# Design review: a minibinder against the NrdR ATP-cone domain

The target is the ATP-cone domain of the transcriptional repressor NrdR from Clostridium botulinum: ILVIKKNMSREYFDRNKIVNGLMKACQKRPVSRKQIEQIANEVERHISNEMLTEVNTDKIGQIIMKNLKKIDEVSYVRFASVYRQFKDINT

The starting design is a 68-residue minibinder: MSKKEEKEKYKKQIEEDIKSLKNLLEFYESKKEAGKLGKYMSEEGYKEFEKEIEEVIKNLKKKYKEAQ

Folding the sequences together gives this model.
Amino acid sequence: ILVIKKNMSREYFDRNKIVNGLMKACQKRPVSRKQIEQIANEVERHISNEMLTEVNTDKIGQIIMKNLKKIDEVSYVRFASVYRQFKDINT
Amino acid sequence: MSKKEEKEKYKKQIEEDIKSLKNLLEFYESKKEAGKLGKYMSEEGYKEFEKEIEEVIKNLKKKYKEAQ
């Protein structure tokens, strides 16, 4: 499955990239690895359920932030800061 | 650990979380004042991000008051 970045470049979907980014954002927070993997599972389920061959990075980020906010608001803010930097710079 | 000690540990964690978020805002505000914010986000994106942080700080302050 291809991920379409804001600059219209494409790269393959990489679950490990999501998990690693969340592990970094949730460092020293009460967020378990199991919870982080559950967020990654939700992203994959969304892509699979909509039968997508391509997905926008904005959509992936929205799914992650929605689920992370339910778990820990501080981790959510830290992830959102990295996500905004990634989104704004890569345009 | 007593119930009172658990309550104080909870309140201390909230204080540390608020401080961490305020430090994050100060970091980006200093980059904005130095003309270096563009390395991190757009000014429009920062305005939205700032509002999100302030909302979380507000929620944490509420939890702190409710724990007293």

The site is mostly helical. The target's Val74, Tyr76, Val77 and Ala80 offer nonpolar surface among the polar Lys69, Glu73, Arg78, Ser81 and Arg84. Its loops add Arg29, Gln85 and Phe86, with Asp88 nearby. The starting binder meets this surface with helices 1 and 3 and the loop preceding helix 3.

All structures and binding effects here are computed, and none is an experimental measurement. Each variant is compared with its parent, the best design up to that point.

## 1. D17Y, G38V and L60W

Looking at D17Y, G38V and L60W together, the predicted binding verdict is strongly unfavorable. In the parent, binder Asp17 forms a salt bridge with target Arg29 and rests against target Val74, while binder Gly38 and Leu60 make little or no contact. The variant has no reliable bound pose. Losing the charge pair is a plausible cause, though the three swaps cannot be separated. The parent stays.

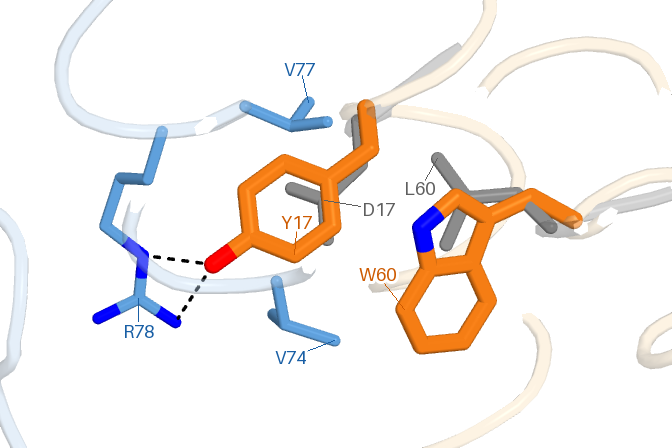
D17Y and L60W near target Val74, Val77 and Arg78, with the old binder laid onto the new pose, old side chains in gray, new ones in orange and target residues in blue. Here and below, any dashes link polar atoms that lie close in one sampled model; only those that persist from model to model count as bonds in the text.

## 2. S42Y and F49S

There is reason to expect that S42Y with F49S leaves binding about where it was. The binder's loop loses the hydrogen bonds from Ser42 to target Asp88. On helix 3, Phe49 covers target Val77, Ser81 and Arg84, whereas serine reaches only Ser81. New contacts, including a hydrogen bond from binder Tyr40 to target Asp88, may compensate. Neither swap is kept.

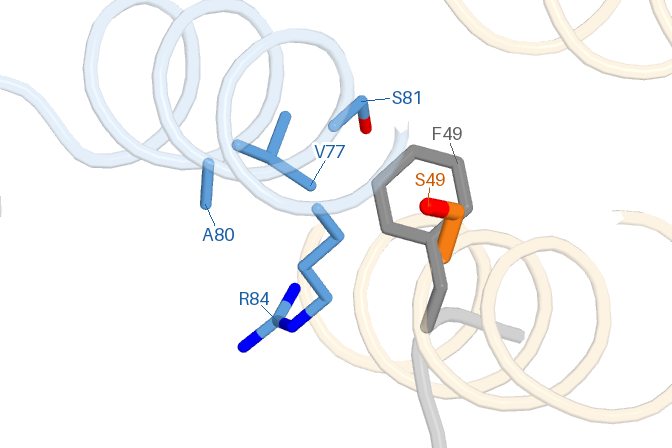
F49S beside target Val77, Ala80, Ser81 and Arg84.

## 3. K39Q and F49T

The predicted affinity of the K39Q and F49T variant, set against the parent, comes out roughly even. Binder position 39 only grazes the target with either residue. Thr49 keeps just the contact with target Ser81, while binder Glu55 gains a salt bridge to target Lys69. An aromatic ring at 49 again appears dispensable, and the parent stands.

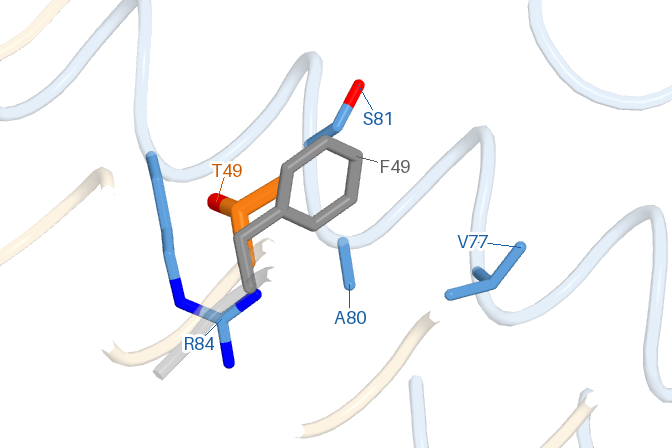
F49T with target Val77, Ala80, Ser81 and Arg84.

## 4. D17F and V56N

If D17F and V56N are made, binding is predicted to be far poorer. The variant finds no dependable pose and is dropped. Phenylalanine cannot replace the salt bridge from binder Asp17 to target Arg29, and asparagine puts a polar amide where binder Val56 sits against target Glu73 and Val77. Either change could be responsible.

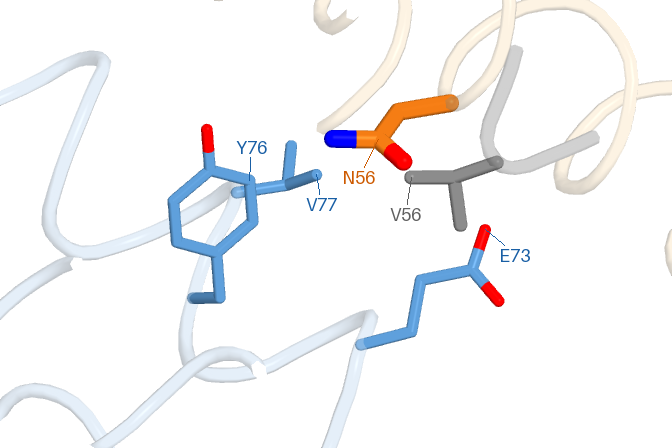
V56N beside target Glu73, Tyr76 and Val77.

## 5. S20E, L24R and F49L

For S20E, L24R and F49L, the computed verdict is favorable. Binder Ser20 has no lasting contact, but the longer, acidic Glu20 forms a salt bridge with target Arg78. Binder Arg24 also lies against Arg78 despite their like charges, where Leu24 only brushed target Val77. Binder Leu49 trades target Val77 for Ala80 and retains Ser81 and Arg84.

The new charge pair and a compact nonpolar fit at 49 may both help, but neither is tested alone. All three swaps carry forward.

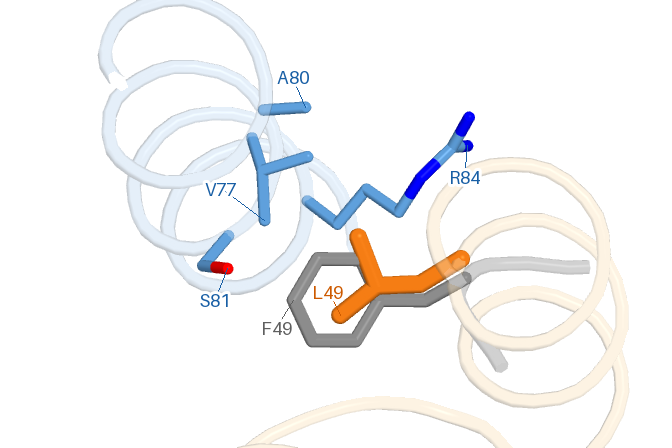
F49L among target Val77, Ala80, Ser81 and Arg84.

## 6. E26N and G45S

There is reason to expect that E26N with G45S makes binding stronger. Binder position 26 makes no stable contact before or after. On helix 3, Gly45 scarcely meets target Arg84 and Asp88, whereas serine, with its hydroxyl, forms a hydrogen bond to Asp88. That bond is the most visible explanation, though E26N may contribute. Both swaps join the parent.

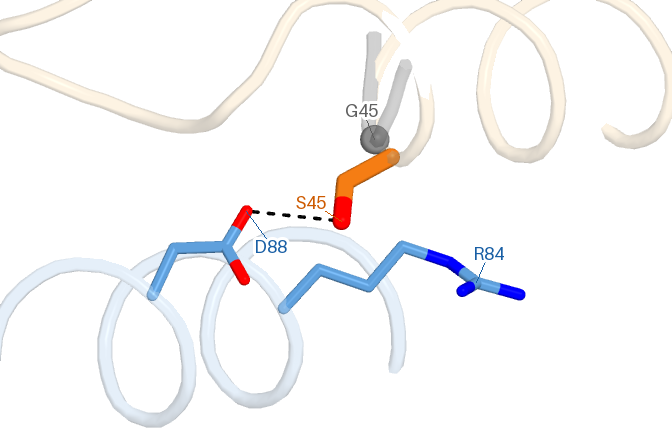
G45S near target Arg84 and Asp88.

## 7. K32H and E54K

The modelled affinity of the K32H and E54K variant comes out about level with the parent. Neither binder position holds a contact with the target in either form, which probably explains why even a charge reversal is tolerated. The swaps are not retained.

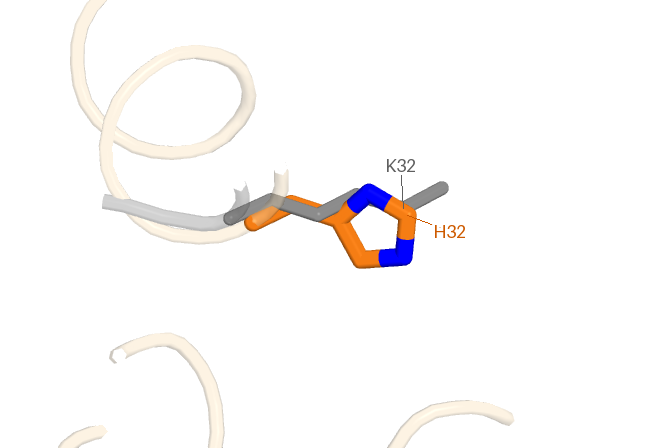
K32H, with no target residue close enough to draw.

## 8. M41L and S45G

If M41L and S45G are made, binding is expected to be comparable. Binder Met41 lies against target Asp88, while leucine meets target Arg84 instead. Returning binder position 45 to glycine removes its hydrogen bond to Asp88. Either that bond matters little, or new packing, including binder Val56 against target Tyr76, offsets it. The parent keeps Met41 and Ser45.

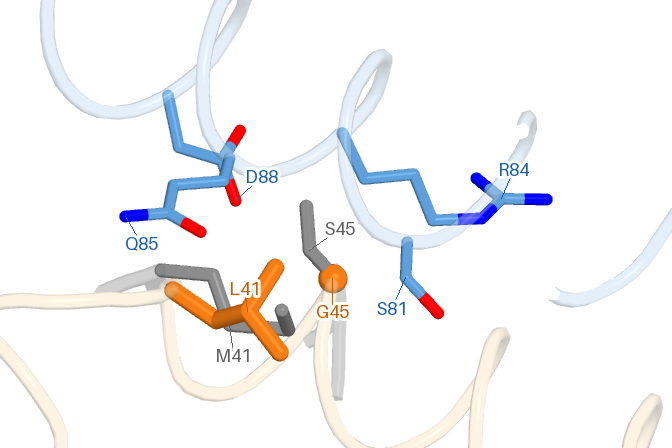
M41L and S45G with target Ser81, Arg84, Gln85 and Asp88.

## 9. L49Q and N59Y

Looking at L49Q with N59Y, the predicted verdict is heavily unfavorable. Binder Gln49 gains a hydrogen bond to target Ser81 but loses leucine's contact with Ala80. Binder Tyr59 leans on target Glu73 without asparagine's hydrogen bond. Elsewhere, binder Met41, Glu52 and Val56 lose contacts with target Asp88, Arg84 and Val77, respectively.

Smaller polar residues at 49 are tolerated in variants 2 and 3, so polarity there is an incomplete explanation. The parent remains.

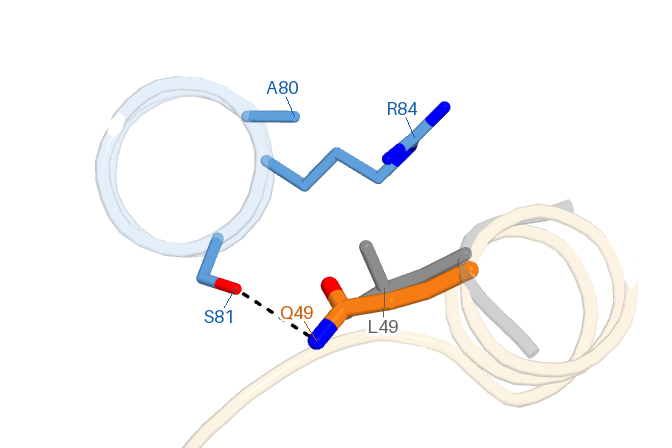
L49Q beside target Ala80, Ser81 and Arg84.

## 10. D17M and E20V

D17M and E20V together can be expected to make binding much weaker. They remove the helix 1 carboxylates that pair with target Arg29 and Arg78, and no convincing pose emerges. This suggests that the two arginines need acidic partners, a role nonpolar side chains cannot fill. Both swaps are discarded.

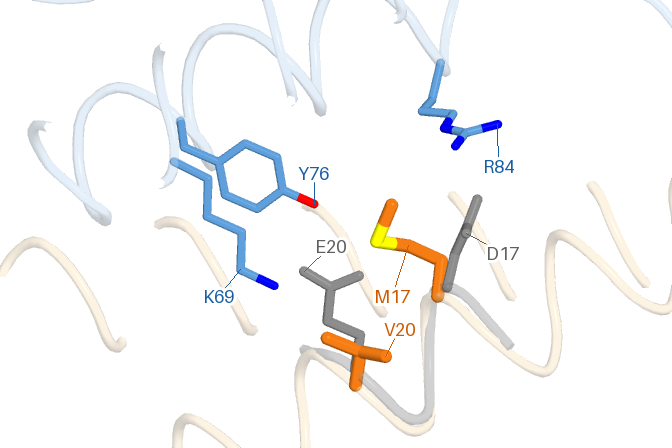
D17M and E20V, with the old binder laid onto the new pose and target Lys69, Tyr76 and Arg84 drawn.

## 11. E20L and V56Y

The computed affinity of the E20L and V56Y variant falls far behind the parent's. Leucine at binder position 20 gives up the salt bridge to target Arg78, and tyrosine may be too bulky for the space binder Val56 fills against target Glu73 and Val77. Without a trustworthy pose, both explanations remain inferences. The parent is unchanged.

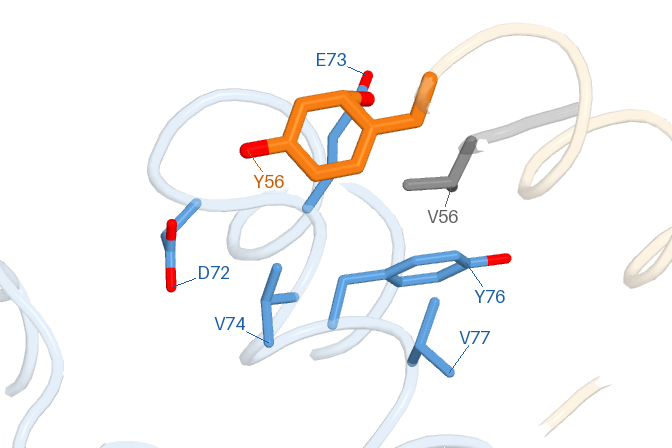
V56Y among target Asp72, Glu73, Val74, Tyr76 and Val77.

## 12. S42N and E48Y

If S42N and E48Y are made, binding is predicted to be slightly better. Binder Asn42 preserves serine's hydrogen bonds to target Asp88 and adds packing there. Binder Tyr48 replaces glutamate's salt bridge to target Arg84 with packing against that residue and a hydrogen bond to target Tyr76. Binder Glu52 switches its salt bridge from target Arg84 to Lys69. These trades may explain why the gain is small. Both swaps are adopted.

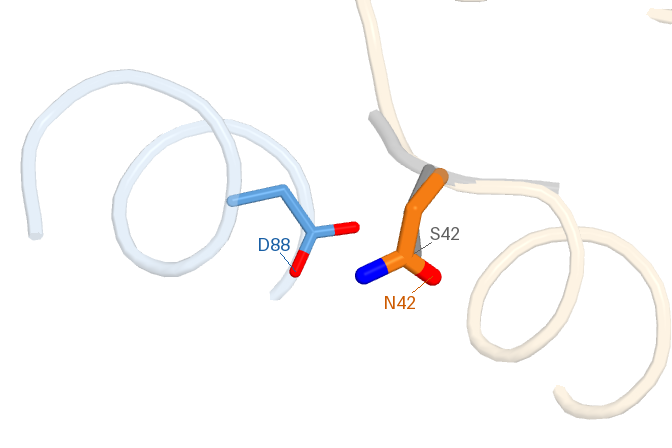
S42N next to target Asp88.

## 13. Y48G and L49S

For Y48G with L49S, the modelled binding verdict is sharply unfavorable. Binder Gly48 loses the bond to target Tyr76 and hardly reaches Arg84, while binder Ser49 gives up packing against target Ala80 and Ser81. The binder's loop also loses contacts with target Asp88, although helix 1 gains some with Ser81 and Phe86.

Since Ser49 is tolerated in variant 2, the likelier problem is stripping both neighbors at once, or loosening the helix with glycine. The parent stays.

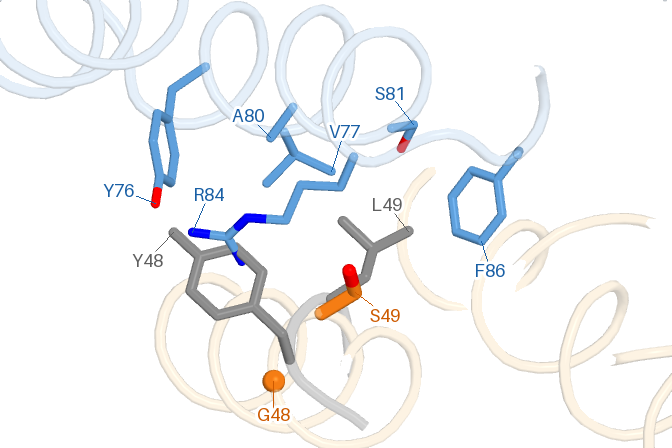
L49S and Y48G with target Tyr76, Val77, Ala80, Ser81, Arg84 and Phe86.

## 14. Y28F and Y48I

There is reason to expect that Y28F with Y48I strengthens binding. Binder positions 28 and 48 lose their hydrogen bonds to target Gln85 and Tyr76, respectively, but Ile48 still lies against target Arg84. Binder Met41 and Asn42 give up contacts with target Asp88, and Met41 moves onto Gln85. Binder Tyr40 gains a backbone-to-backbone hydrogen bond with target Phe86, and binder Leu49 regains target Arg84.

The benefit may come from this rearrangement, with neither swap credited alone. Both carry forward.

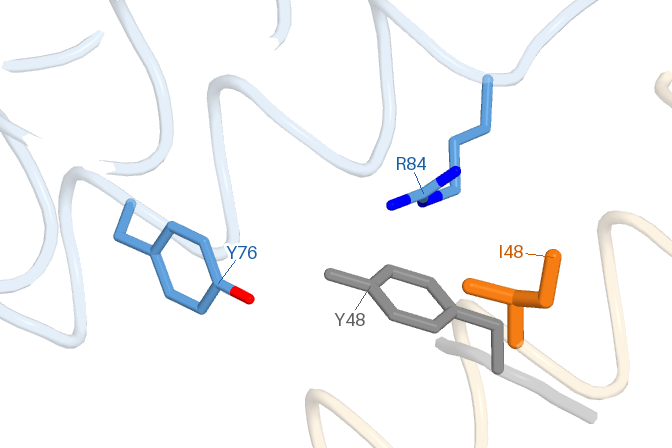
Y48I beside target Tyr76 and Arg84.

## 15. Q13Y and E55Y

The predicted affinity of the Q13Y and E55Y variant, set against the parent, comes out far behind. Binder position 13 loses only a glancing contact with target Arg29. At binder position 55, glutamate's salt bridge to target Lys69 gives way to a ring that scarcely meets Lys69 and Glu73, plausibly the costlier change. The binder's loop also returns to target Asp88, and the backbone bond with target Phe86 disappears. Neither swap is kept.

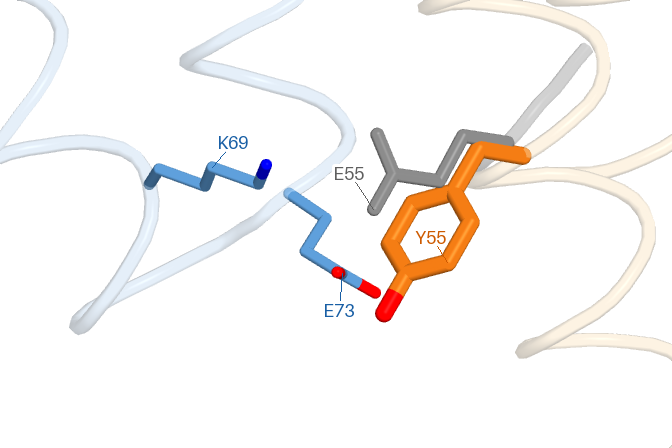
E55Y near target Lys69 and Glu73.

## The final design and what the target wants

Variant 14 is the best overall, with a confidently modelled interface and predicted binding far better than the start's: MSKKEEKEKYKKQIEEDIKELKNRLNFFESKKEAGKLGKYMNEESYKILEKEIEEVIKNLKKKYKEAQ

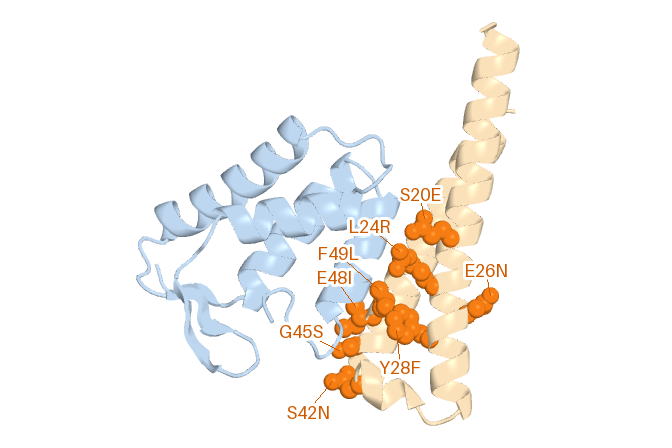
The whole final complex, with the target in pale blue, the binder in pale orange and side chains that differ from the start as orange spheres.

The predictions favor acidic binder residues facing the target's positive charges: Asp17 for Arg29, Glu20 for Arg78, Glu52 for Arg84 and Glu55 for Lys69. Every variant that replaces the acid at 17, 20 or 55 with a nonpolar or aromatic residue fares far worse, though always alongside other swaps.

They also favor moderately sized aliphatic side chains along the target helix. Binder Leu21, Ile53 and Val56 gather around target Val77, binder Leu49 covers target Ala80 and Ser81, and binder Ile48 joins it against target Arg84. At the edges, binder Asn59 hydrogen-bonds to target Glu73, while binder Tyr40 and Met41 engage target Phe86 and Gln85. Individual bonds to target Asp88 appear negotiable.

Besides keeping the acids, the predictions suggest avoiding a polar or bulky residue at binder position 56, the pairing of Gln49 with Tyr59, and very small residues at both 48 and 49.